# Redesigning a minibinder for a bacterial DinB-like domain-containing protein

The target was a bacterial DinB-like domain-containing protein.

Target sequence: MSSVETLIAAFADEDRRLRDLARIFPVRFREVPPEHGQISLKQTLGHLAFWDRFTVEFFDARCHRRAVDAMTLGEFEHRNRAELERIYDMPYEQAHEIYKTATNVLLTFLREHWDDLDAEARANFNIPLKHRRHHRRLLAKALEVFAPGLAAGEEAREKAG

Starting binder sequence: MEEEIKKLNEEGKELLKELIEIMEEDSDKAAEEILKIREEVKGDPEKMEQLRKVVSIVLNKFMKKNPLIGWAFDPVIDALQ

All structures and binding outcomes here were computed predictions, and none came from an experiment.

1. The first mutant was M63I+D74E. In the starting design, the first parent, binder Met63 rested against target Met71, Leu73 and Phe76, while binder Asp74 hydrogen-bonded to target His131. The pair was predicted to be tolerated, with no real gain, so the parent stayed. Ile63 kept the same neighbours and added target Thr72, and the longer Glu74 hydrogen-bonded to target His47, His131 and His135. The contacts did not explain why these additions brought no advantage.

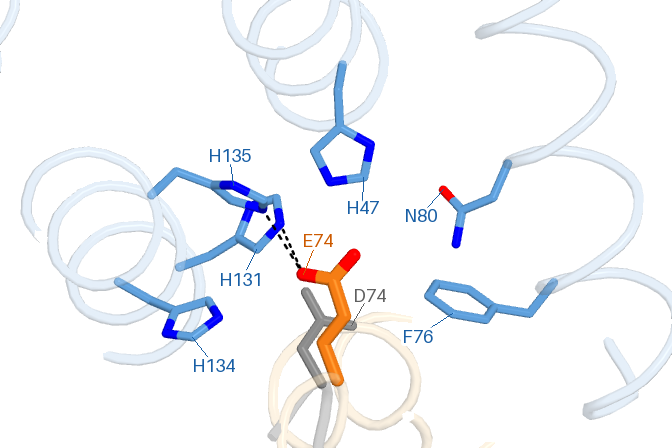
D74E, with the old side chain in gray, the new one in orange, and target residues including His47, His131 and His135 in blue. These views use one predicted model apiece and draw its polar contacts as dashes; only those that persist from model to model count as bonds in the text.

2. L59I+L68F changed two binder leucines: Leu59 touched target Leu73, and Leu68 sat among target Phe54, Phe59, Ile127 and Pro128. The mutant came out behind in the prediction. It could not be placed reliably on the target, leaving its contacts unknown. A phenyl ring may have crowded the space around position 68, or the branched isoleucine may have suited its helix less well.

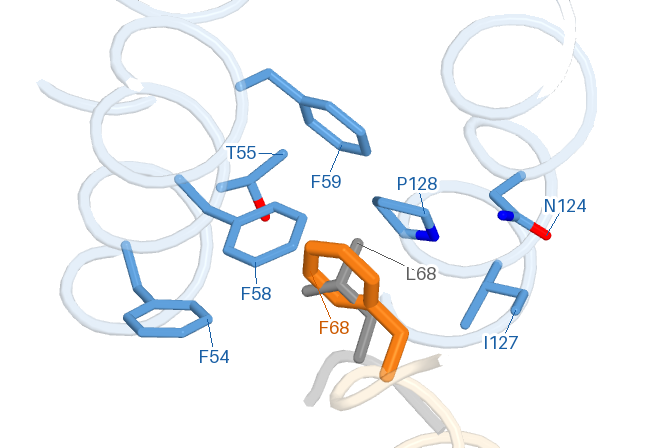
L68F among target Phe54, Phe59, Ile127 and Pro128.

3. K65F+D74N replaced binder Lys65, which grazed target Glu120, and Asp74, the partner of target His131. The combination was predicted to be damaging, and no trustworthy binding geometry emerged. Asparagine is about the size of aspartate but uncharged, so the target's histidines may favor an acid, although an exposed Phe65 could also have been responsible.

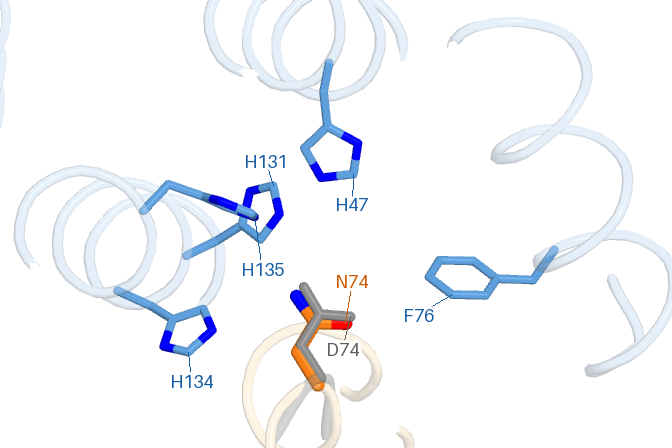
D74N laid onto the parent's pose, near target His47, His131, His134 and His135.

4. In L68V+D74H, the binder gave up the leucine beside target Phe54 and Phe59 and the aspartate bonded to target His131. This mutant fell behind the parent in the prediction, with its placement uncertain. Valine may have been too short to fill the hydrophobic patch, and histidine lacked the negative charge that aspartate had offered.

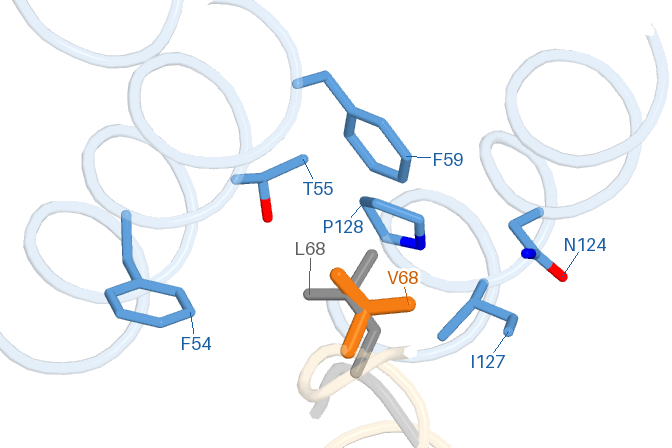
L68V with target Phe54, Phe59, Ile127 and Pro128.

5. K64E+P67V altered binder Lys64, which only brushed target Ala70 and Met71, and Pro67, which lay against target Phe54, Phe58 and Met71 at the start of the binder's fifth helix. The prediction came out about level, and neither replacement was kept. Val67 held proline's contacts and Glu64 stayed peripheral, though binder Leu68 lost its packing with target Phe54. A compact nonpolar residue apparently could stand in for the proline.

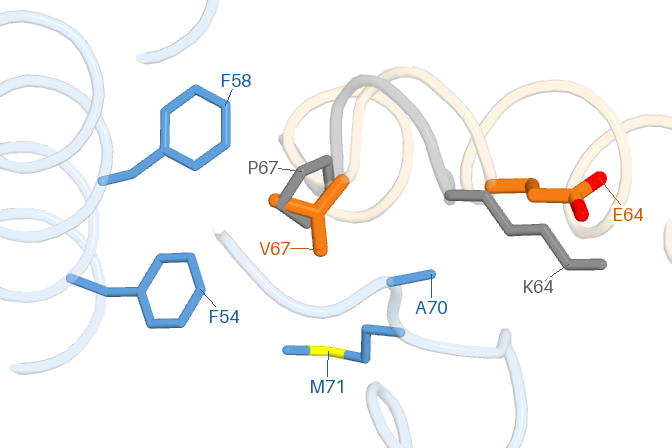
P67V and K64E beside target Phe54, Phe58, Ala70 and Met71.

6. Next came N60K+L68F. Binder Asn60 leaned on target Leu73 and hydrogen-bonded to its backbone, while Leu68 occupied the patch around target Phe54 and Phe59. The pair was predicted to be severely damaging, and the complex could not be modelled with confidence. Lysine probably could not reproduce asparagine's short backbone bond, which might explain why this fared worse than the earlier mutant containing L68F.

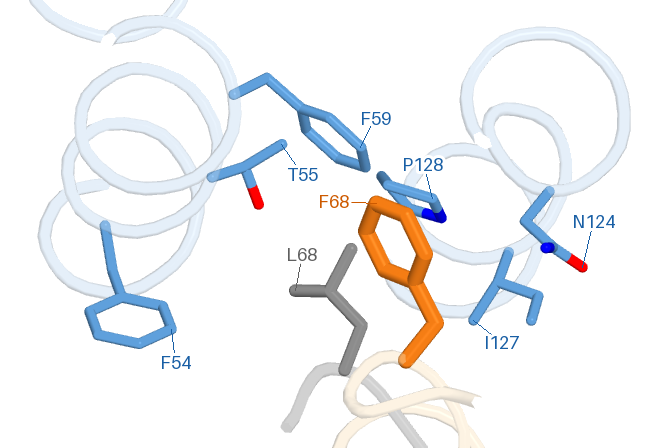
L68F surrounded by target Phe54, Thr55, Phe59 and Ile127.

7. M63I+N66T replaced the binder methionine lying across target Met71, Leu73 and Phe76, along with Asn66, a binder loop residue hydrogen-bonded to target Asn124. It came out behind in the prediction, without a dependable pose. Since M63I had been tolerated alongside D74E, suspicion fell on Thr66, which may have broken that bond or reshaped the loop, but it was never tested alone.

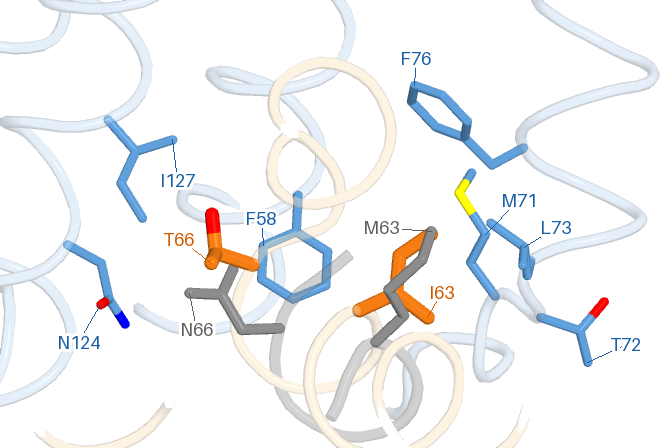
M63I and N66T with target Met71, Leu73, Phe76 and Asn124.

8. I69P+A72V involved binder Ile69 and Ala72, both in only glancing contact with target Ile127. The replacements were predicted to be damaging, and the binder's position was left unresolved. Proline can distort a helix and valine favors helices less than alanine does, so the cost may have come through the shape of the fifth helix.

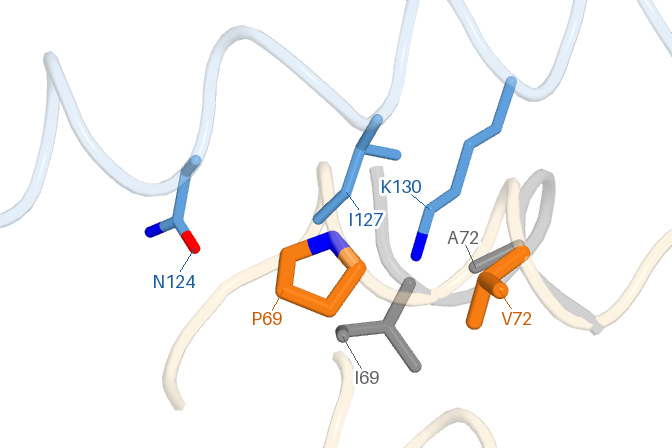
I69P and A72V near target Asn124, Ile127 and Lys130.

9. S56T+D74E changed binder Ser56, which scarcely reached target Leu73, and Asp74, which bonded to target His131. This mutant came out ahead in the prediction and became the parent. Thr56, with its extra methyl group, settled against Leu73, while Glu74 hydrogen-bonded to target His47, His131 and His135 and pressed against the latter two. Better packing and longer reach plausibly worked together; D74E had brought no gain with M63I, so it could not take sole credit.

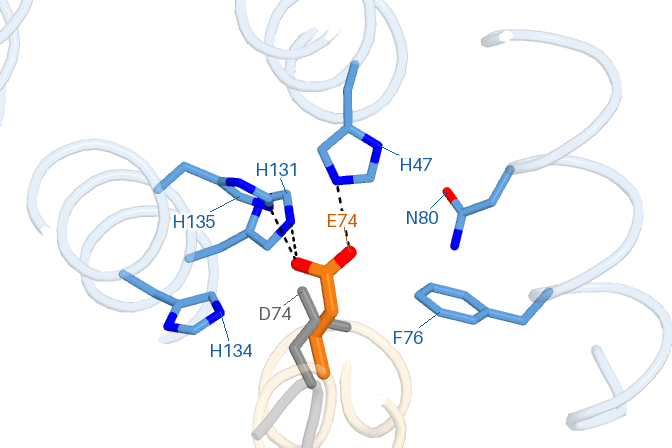
D74E facing target His47, His131, His134 and His135.

10. L59R+E74D replaced binder Leu59, next to target Leu73, and shortened the glutamate that spanned target His47, His131 and His135. The pair was predicted to be damaging. Arg59 only skimmed target Leu73, Phe76 and Glu77, and Asp74 touched target His134 but lost the hydrogen bonds. Target Leu73 also gained contact with binder Asn60 and lost it with binder Ile77. Either the shorter acid or a charge beside a hydrophobic surface could have accounted for the decline.

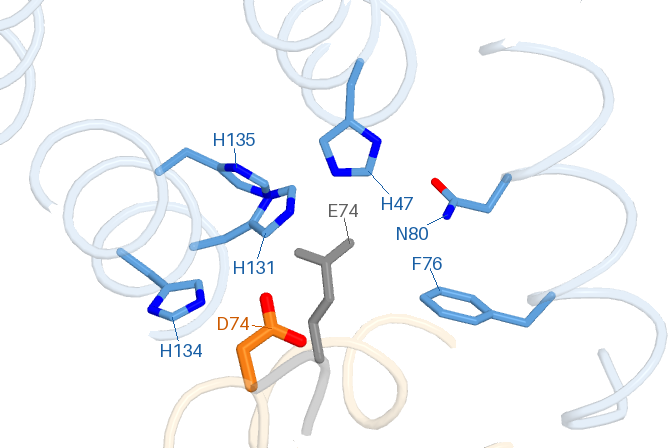
E74D with target His47, His131, His134 and His135.

11. In G70T+P75A, the old binder residues were Gly70, just within reach of target Phe76, and Pro75, which rested on target His134. The mutant came out behind in the prediction. Thr70 now packed against Phe76, but Ala75 made no lasting contact with the target. The new contact may not have repaid the lost one, or the helix may have needed glycine or proline for its local shape.

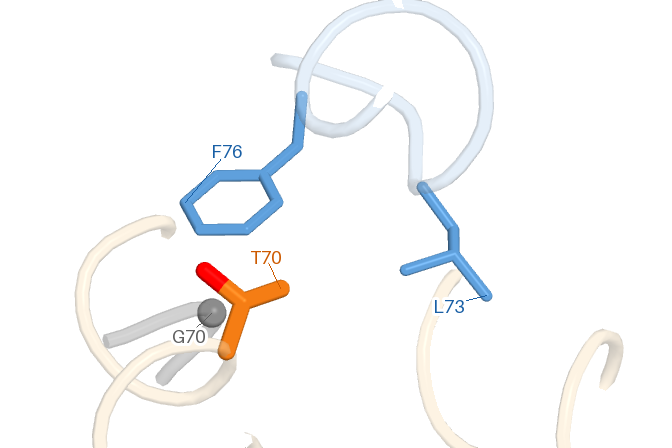
G70T beside target Leu73 and Phe76.

12. K64E+W71I exchanged binder Lys64, at the fringe near target Ala70, and Trp71, which spread over target Trp51, Phe54, Thr55, Phe76, Ile127 and His131. The pair was predicted to be strongly advantageous and was carried forward in the new parent. Ile71 touched only Trp51, Ile127 and His131, Glu64 remained marginal, and binder Leu68 gained packing with target Asn124. Removing the bulky ring may have let the helix sit more comfortably. K64E had appeared in a neutral mutant, which pointed toward W71I without proving it.

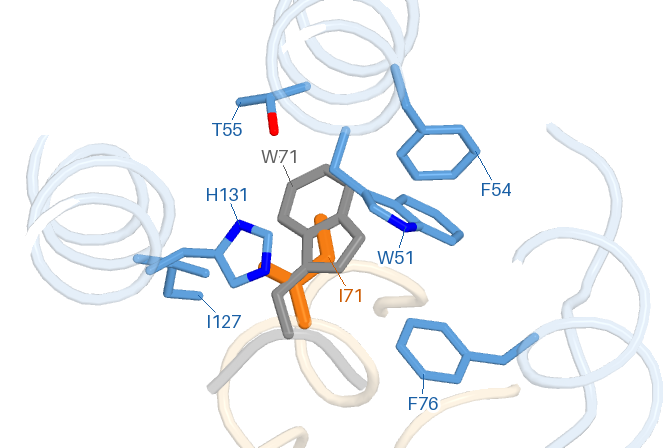
W71I among target Trp51, Phe54, Phe76, Ile127 and His131.

13. N60E+M63N altered the binder's fourth helix, where Asn60 touched target Thr72 and bonded to the backbone of target Leu73, and Met63 covered target Met71, Thr72, Leu73 and Phe76. The mutant came out far behind in the prediction. Glu60 had no stable partner, and Asn63 merely grazed target Ala70 and Met71. Binder Thr56 and Leu68 also lost their packing with target Leu73 and Asn124, respectively. This stretch of the target seemed to need the backbone bond, the nonpolar cover, or both.

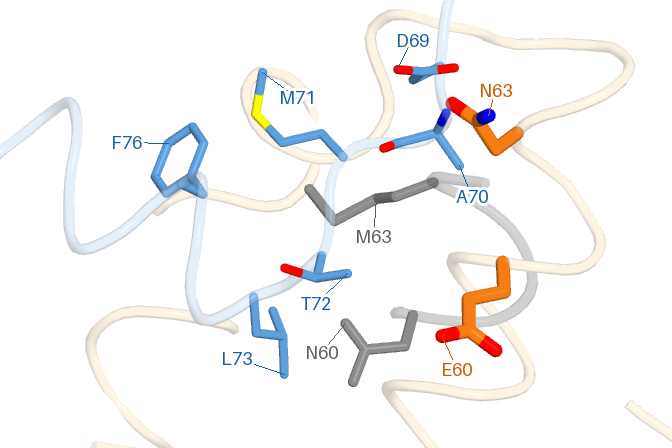
M63N and N60E along target Met71, Thr72, Leu73 and Phe76.

14. I71R+Q81F replaced binder Ile71, set against target Trp51, Ile127 and His131, and the terminal Gln81, which hardly met target Glu77. It was predicted to be highly damaging. Yet Arg71 hydrogen-bonded to target His47 and His131 and lay against Trp51, Phe76 and His131, while Phe81 reached target Leu73. Binder Ile77 picked up target Glu77, and binder Leu68 lost target Asn124. Burying a positive charge among aromatic rings may have cost more than the new contacts returned.

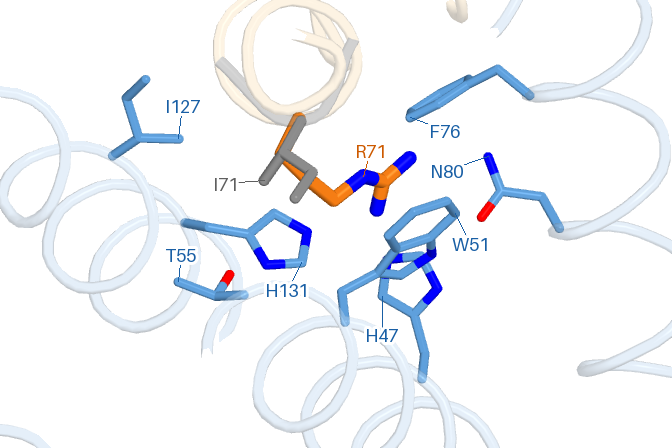
I71R with target His47, Trp51, Phe76 and His131.

15. P67L+I71V enlarged binder Pro67, beside target Phe54, Phe58 and Met71, and trimmed binder Ile71, beside target Trp51, Ile127 and His131. The prediction put it behind the parent. Both positions kept their partners and Leu67 added target Val68 and Ala70, but binder Leu68 no longer packed with target Asn124. Leucine may have nudged the helix out of place, or valine may have filled its site less completely.

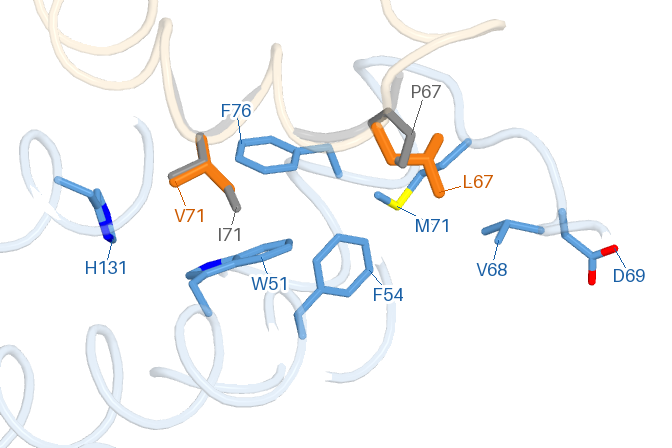
P67L and I71V near target Trp51, Phe54, Val68, Met71 and His131.

16. L68D+P75L changed binder Leu68, nestled among target Phe54, Thr55, Phe58, Phe59 and Asn124, and Pro75, the neighbour of target His134. The pair was predicted to be very damaging and yielded no credible bound arrangement. A carboxylate would be poorly solvated among phenylalanines, making Asp68 a likely cause, though Leu75 may have contributed.

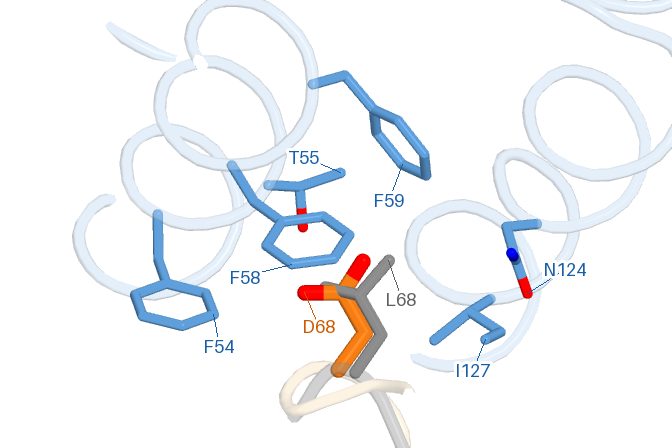
L68D laid onto the parent's pose, among target Phe54, Phe58, Phe59 and Asn124.

The best design was mutant 12, which carried S56T+K64E+W71I+D74E relative to the start. It came out far ahead of the starting design in the prediction, and its interface was modelled with confidence.

Final binder sequence: MEEEIKKLNEEGKELLKELIEIMEEDSDKAAEEILKIREEVKGDPEKMEQLRKVVTIVLNKFMEKNPLIGIAFEPVIDALQ

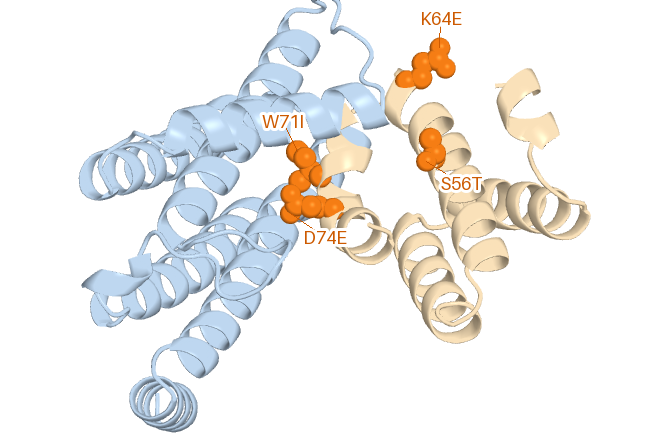
The whole final complex, with the target in pale blue, the binder in pale orange and the side chains that differ from the start as orange spheres.

Against this target, the predictions favored moderately sized nonpolar side chains supported by well-placed polar ones. On the binder's fourth helix, Thr56, Leu59 and Met63 covered target Leu73, and Asn60 bonded to its backbone. On the fifth, the preference was for a compact proline or valine at 67, leucine at 68 against the target's phenylalanines, and isoleucine at 71 against target Trp51, Ile127 and His131. Glutamate at binder position 74 reached further into the target's histidine cluster than aspartate did. Binder Ala72, Pro75 and Ile77 completed the packing, and binder Asp28 formed a salt bridge with target Lys130, although Asp28 and Ile77 were never varied.

The predictions disfavored mutants that put charged or polar residues at binder positions 59, 63, 68 or 71, resized Leu68, removed the acid at 74, introduced proline at 69, or replaced Asn60, Asn66 or Pro75. Because replacements always came in pairs, these preferences remained inferences. Extra contacts alone were a poor guide to predicted binding, and a side chain's fit in size and polarity appeared to matter more.